# Side chains at an antibody's interface with an anti-sigma factor antagonist

Our target was an anti-sigma factor antagonist from Streptomycetaceae: MRRKTVTGLRVTHRPGPDGSRVVEVTGEADLDTAPELARALREALGGRPAPRTLVVDCSRLGFCSSSGLNELIKARRAAIEAGIAFRLGAPSGQVVRLLEVTGTDGVFEVVEPRR

Our starting antibody Fv, numbered sequentially along each chain, was: VH: EVQLVESGGGLVQPGGSLRLSCAASGFTLSKAIMNWVRQAPGKGLEWVGEIGPGFVPPTTHYAESVKGRFTISRDDSKNSLYLQMNSLKTEDTAVYYCARIKLEKNPSGRSANTFDPWGQGTTVTVSS VL: DIVMTQTPLSLSVTPGQPASISCKSSQSLLDSYGDTYLNWVLQKPGQSPQRLIYEVSNRASGVPDRFSGSGSGTDFTLKISRVEAEDVGVYYCMQMGSTITFGQGTKLEIK

Backbone model:
Amino acid sequence: MRRKTVTGLRVTHRPGPDGSRVVEVTGEADLDTAPELARALREALGGRPAPRTLVVDCSRLGFCSSSGLNELIKARRAAIEAGIAFRLGAPSGQVVRLLEVTGTDGVFEVVEPRR
Amino acid sequence: EVQLVESGGGLVQPGGSLRLSCAASGFTLSKAIMNWVRQAPGKGLEWVGEIGPGFVPPTTHYAESVKGRFTISRDDSKNSLYLQMNSLKTEDTAVYYCARIKLEKNPSGRSANTFDPWGQGTTVTVSS
Amino acid sequence: DIVMTQTPLSLSVTPGQPASISCKSSQSLLDSYGDTYLNWVLQKPGQSPQRLIYEVSNRASGVPDRFSGSGSGTDFTLKISRVEAEDVGVYYCMQMGSTITFGQGTKLEIK
Repeated sequence: MRRKTVTGLRVTHRPGPDGSRVVEVTGEADLDTAPELARALREALGGRPAPRTLVVDCSRLGFCSSSGLNELIKARRAAIEAGIAFRLGAPSGQVVRLLEVTGTDGVFEVVEPRR
Repeated sequence: EVQLVESGGGLVQPGGSLRLSCAASGFTLSKAIMNWVRQAPGKGLEWVGEIGPGFVPPTTHYAESVKGRFTISRDDSKNSLYLQMNSLKTEDTAVYYCARIKLEKNPSGRSANTFDPWGQGTTVTVSS
Repeated sequence: DIVMTQTPLSLSVTPGQPASISCKSSQSLLDSYGDTYLNWVLQKPGQSPQRLIYEVSNRASGVPDRFSGSGSGTDFTLKISRVEAEDVGVYYCMQMGSTITFGQGTKLEIK
């Protein structure tokens, strides 16, 4: 049974500047919450109009497991295939460490999220 | 090899309809943002519209000059993009190109949008 | 919509001489991350358009280094340091922000 998004992870998205869309992720991305992260990322990629850039704002993402990372990698691949730039915003020290340990630190463009 | 090939152009009277096709090879068209761009004889390039990636229903967006008259669609089984043109006007006379959004990496490591590839174009003439 | 204005609309250049094309946008093309979404495309006679320069100054793959782009904000320039016969065609600036618009084009011919 799918859990509601307010348990452990909350994902919202908003228009950003210059044709971007910002996906704001709050809480923890783990095995239990990865399906909601995946759904929200897919929804943001298909939004109207199609974004030029998707920024995943990680400033409130307190924890990301390998399951959460896998969903970020899958979303990135889908974005690039579509011609949508994919960026992580303000990843925490834990997220940065996960990228380093898994050898994926060179995979993501990292930025400061803009309003 | 990534290619786009347009077809379906021809001569049509004002008020008529025509459907253009764009066949893609070397990539899955439904996973990409695709665009139509046109060029009137002796004139410059004009963006016509776009269709977003692979969600059902797909998102579309159009230039004001064609909104309500033109519809972009695709057929995943044929890896093809379409432009349905209705209520055609003489000012719609142009060569029509399809083009894919492709990302380049800039010197800062961030992604930048380009059009690559472009098809070779198909000619639409709207004339009484 | 962002209006893109090119000058001149036509250029006739002796082979080996430089050429310069101006493009002005009605709004700044600088994005919130410090990138500028101004591109140049070239349409050679009888061909479809092809990428030339992206984000002001970056040459697309295969573009000779005699092509250079510069500018910022609303004012941009494409330069060809030494024009060759293969450079004939129509040059368009374009912006690829939330919408897509093109300049009118500049036709380059050899004298």

All the structures and binding effects here were computed, not measured.

## 1. Light-chain G97A

Light-chain G97A, when placed in the starting design, shifted predicted binding unfavorably. The glycine had made a backbone hydrogen bond to target R52. Perhaps a methyl group disturbed that backbone, but the mutant could not be placed reliably, and the start remained our running best.

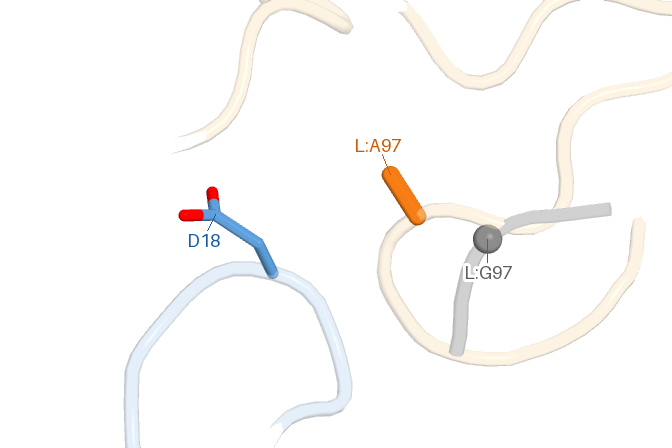
Light-chain G97A near target D18, with the old residue gray, the new one orange and the target blue. Each close-up shows one of several predicted models, with close polar atoms joined by dashes; the description keeps to bonds found in a majority of the models.

## 2. Heavy-chain L103F

For predicted binding, heavy-chain L103F was very harmful. Leucine had nestled against target I80, G83, I84 and A85. No trustworthy complex emerged with phenylalanine, whose rigid ring may have been too large for that patch.

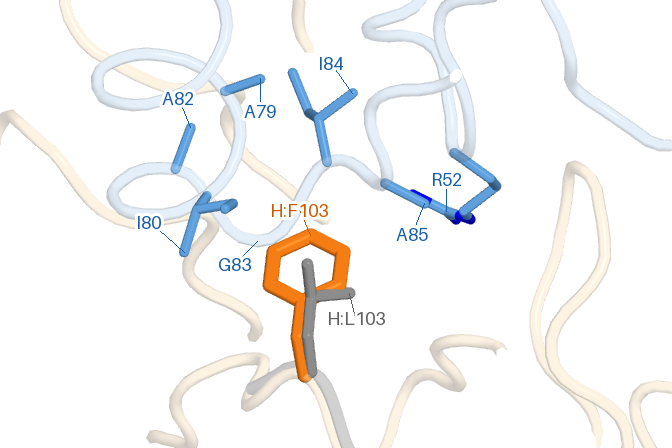
Heavy-chain L103F overlaid on the earlier pose, with target I80, G83, I84 and A85.

## 3. Heavy-chain A32Y

Heavy-chain A32Y yielded a binder expected to grip far less firmly than the running best. Alanine had only grazed target E81 and A82. The mutant's placement was uncertain, but sparse contact need not mean spare room, and tyrosine may have crowded the loop.

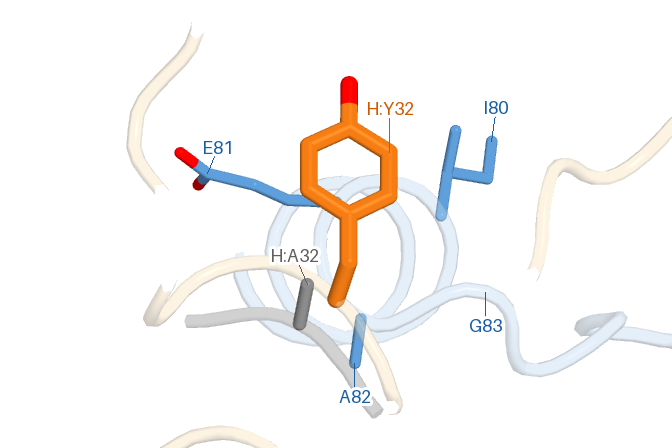
Heavy-chain A32Y overlaid on the earlier pose, beside target E81 and A82.

## 4. Heavy-chain K31I

Placed in the running best, heavy-chain K31I shifted computed binding sharply for the worse. Lysine had formed a salt bridge with target E81, while its backbone hydrogen-bonded to that of target A82. Isoleucine gave no dependable structure, plausibly because it could not pair with the glutamate's charge.

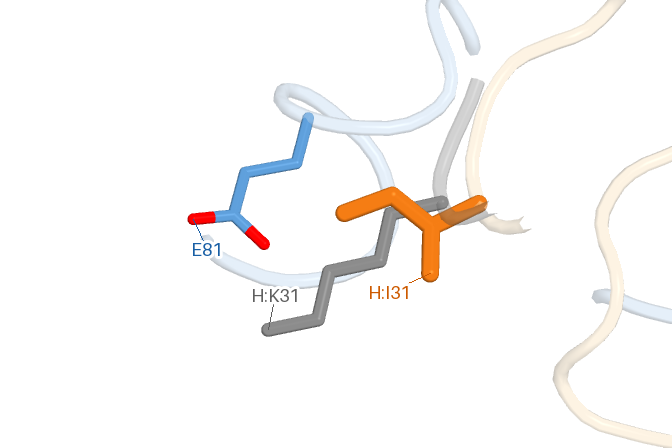
Heavy-chain K31I beside target E81.

## 5. Heavy-chain R110L

For modelled binding, heavy-chain R110L was highly damaging. The arginine had lain against target R87, so you might have expected relief from removing a like charge. Instead, the model found no convincing arrangement, a result the contacts did not readily explain.

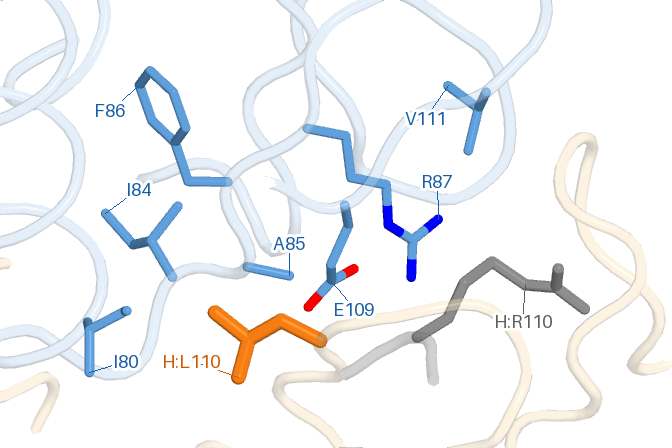
Heavy-chain R110L overlaid on the earlier pose, near target R87 and E109.

## 6. Heavy-chain I101W + light-chain Y37R

Heavy-chain I101W + light-chain Y37R produced a binder predicted to hold on much more weakly. The isoleucine had rested on target G83, and the tyrosine on target D18. Added bulk or added charge could have been responsible; with both introduced together and no reliable structure, we could not say which.

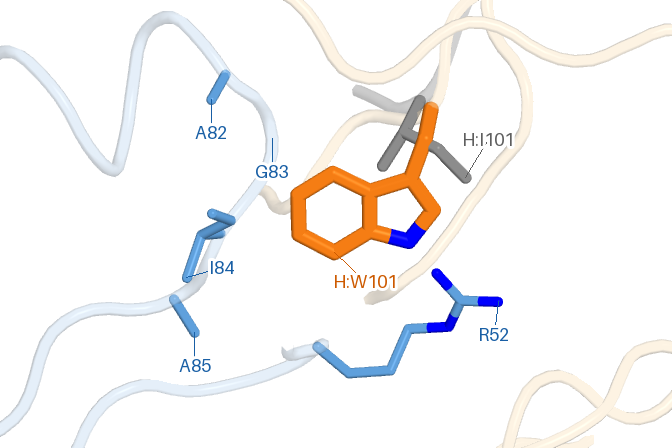
Heavy-chain I101W overlaid on the earlier pose, with target R52 and G83.

## 7. Heavy-chain F55D

Heavy-chain F55D, introduced into the running best, pushed predicted binding steeply down. The ring had leaned on target L45 and G46. Aspartate could not be positioned with confidence, and a short, charged side chain was probably a poor substitute on that nonpolar surface.

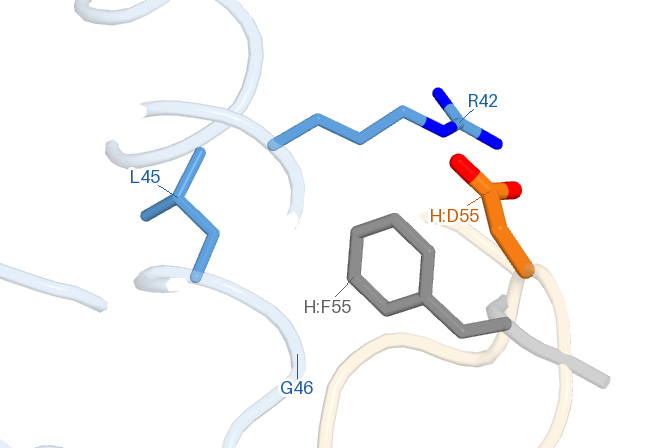
Heavy-chain F55D overlaid on the earlier pose, with target R42, L45 and G46.

## 8. Heavy-chain I33P

For computed binding, heavy-chain I33P was severely detrimental. Isoleucine had touched target A50 and I84 and shared a backbone hydrogen bond with target A82. Proline lacks an amide hydrogen and may have broken that bond, although the mutant's geometry remained unresolved.

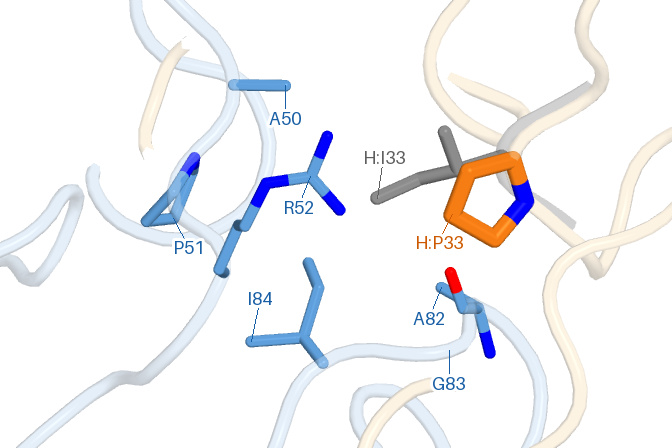
Heavy-chain I33P among target A50, A82 and I84.

## 9. Light-chain Y33M+S98M

Light-chain Y33M+S98M gave a binder with a far looser predicted grip, so the start still stood. Tyrosine had lain against target V111 and R114, whereas serine had merely brushed target D18, G19 and R52. Losing the ring was a plausible cause, but neither mutation was tested alone, and the new contacts were uncertain.

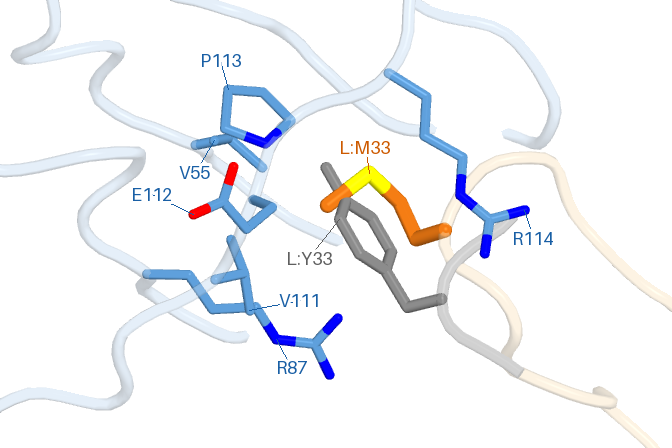
Light-chain Y33M near target V111 and R114.

## 10. Heavy-chain N113P

Heavy-chain N113P, when placed in the running best, shifted predicted binding very favorably and was carried forward. Asparagine had only skimmed target R52 and G83, and proline made no consistent contact, so the benefit may have come from stiffening the third heavy-chain loop.

Elsewhere, light-chain Y33 gained packing against target P17 and a hydrogen bond to target S20. Light-chain Y37 left target D18, and heavy-chain K105 approached the like-charged target R76.

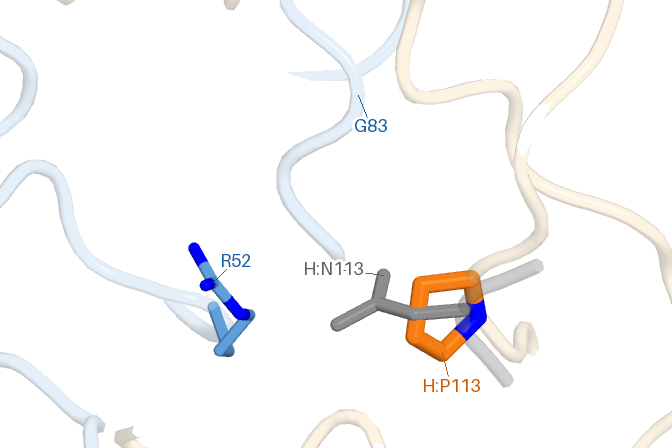
Heavy-chain N113P with target R52 and G83.

## 11. Heavy-chain G109S + light-chain Y37F

For modelled binding, heavy-chain G109S + light-chain Y37F was beneficial, and both joined the running best. Glycine had scarcely reached target E109, and serine held no lasting contact. The tyrosine, by now hydrogen-bonded to target R87, gave way to a phenylalanine lying against target R52.

Meanwhile, heavy-chain K31 regained its salt bridge to target E81, and heavy-chain F55 and R110 settled against target A82 and R87, respectively. Heavy-chain K105 drew away from target R76, and light-chain Y33 lost target S20. Aromatic rings pack well against arginine, which may have helped, but neither mutation could take the credit alone.

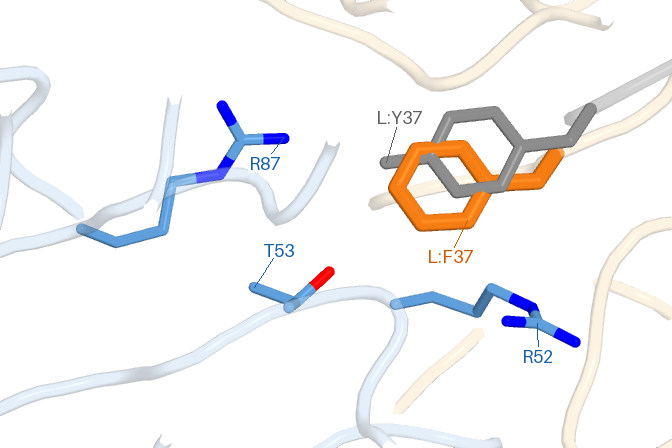
Light-chain Y37F with target R52, T53 and R87.

## 12. Light-chain D35A

Light-chain D35A yielded a binder expected to grip about as firmly as the running best, and was not kept. Aspartate had formed a salt bridge with target R87, which alanine hardly reached. That attraction may only just have repaid the cost of stripping water from the charges.

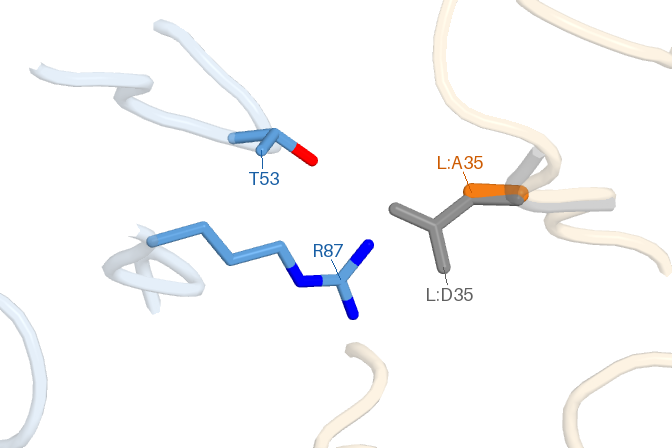
Light-chain D35A near target T53 and R87.

## 13. Heavy-chain K31D+A32S

In the running best, heavy-chain K31D+A32S lowered computed binding drastically and left no credible complex. Lysine had paired with target E81, and alanine had lightly touched target E81 and A82. Losing the positive charge would account for both this result and heavy-chain K31I, and aspartate could have added repulsion, though the serine's share was unknown.

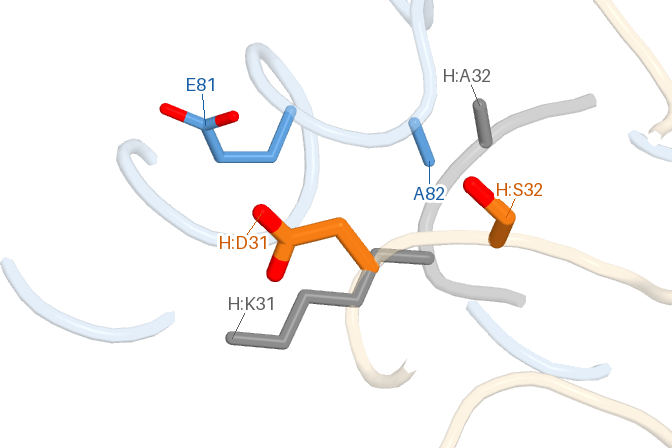
Heavy-chain K31D+A32S beside target E81 and A82.

## 14. Heavy-chain I101Q

For predicted binding, heavy-chain I101Q was helpful, and it was retained. Glutamine preserved isoleucine's packing against target G83 while adding hydrogen bonds to target R52 and the backbone of target P51 and G83. Its amide apparently satisfied polar groups that a hydrocarbon could not.

Heavy-chain E50 and T59 also gained hydrogen bonds to the backbone of target A50 and G46, respectively, while heavy-chain F55 slipped off target A82 and heavy-chain V56 off target G46.

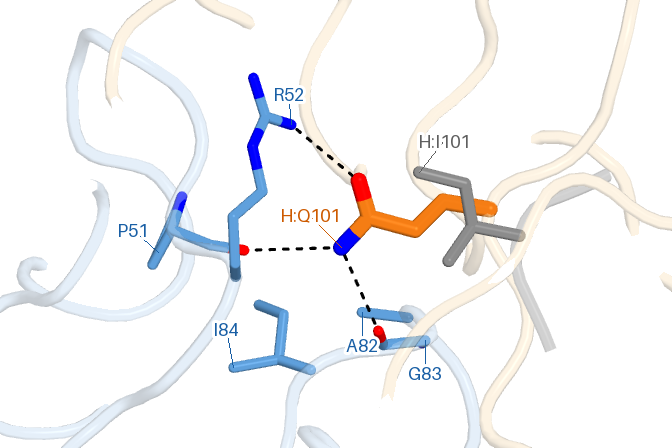
Heavy-chain I101Q with target P51, R52 and G83.

## What this target wanted

Our overall best combined heavy-chain I101Q+G109S+N113P with light-chain Y37F and was predicted to bind far better than the start, with a confidently modelled interface: VH: EVQLVESGGGLVQPGGSLRLSCAASGFTLSKAIMNWVRQAPGKGLEWVGEIGPGFVPPTTHYAESVKGRFTISRDDSKNSLYLQMNSLKTEDTAVYYCARQKLEKNPSSRSAPTFDPWGQGTTVTVSS VL: DIVMTQTPLSLSVTPGQPASISCKSSQSLLDSYGDTFLNWVLQKPGQSPQRLIYEVSNRASGVPDRFSGSGSGTDFTLKISRVEAEDVGVYYCMQMGSTITFGQGTKLEIK

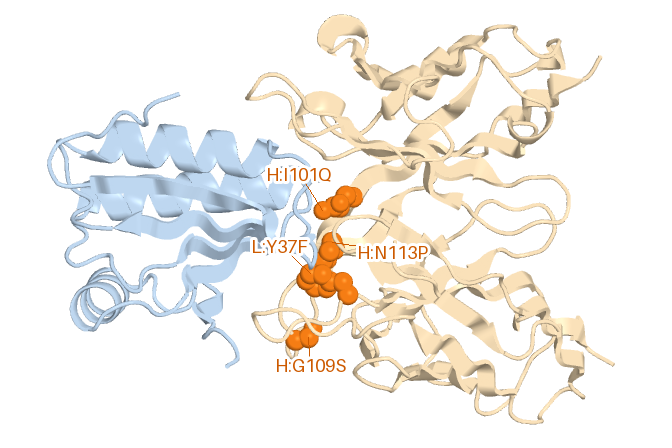
The final complex, with the target pale blue, the binder pale orange and the mutated side chains as orange spheres.

So what did the predictions favor? Along target I80 to A85, they favored a positive charge at heavy-chain 31, a small residue at 32, aliphatic side chains at 33 and 103, and a hydrogen-bonding amide at 101. They also preferred phenylalanine to aspartate at heavy-chain 55, which ended up against target R42.

Around target R52, they favored a mixture of polar partners and nonpolar packing. Heavy-chain E50 supplied a salt bridge, and heavy-chain Q101 and the backbone of light-chain G97 supplied hydrogen bonds. Light-chain F37, M96 and I100 packed around the arginine, joined in the final model by heavy-chain P113.

Finally, they argued against extra bulk at heavy-chain 32 and 103, proline at heavy-chain 33, leucine in place of heavy-chain R110, alanine at light-chain 97 and, less certainly, losing the ring of light-chain Y33. Charge alone was an unreliable guide: the salt bridge to target R87 appeared dispensable, while the like-charged heavy-chain arginine beside it appeared to matter.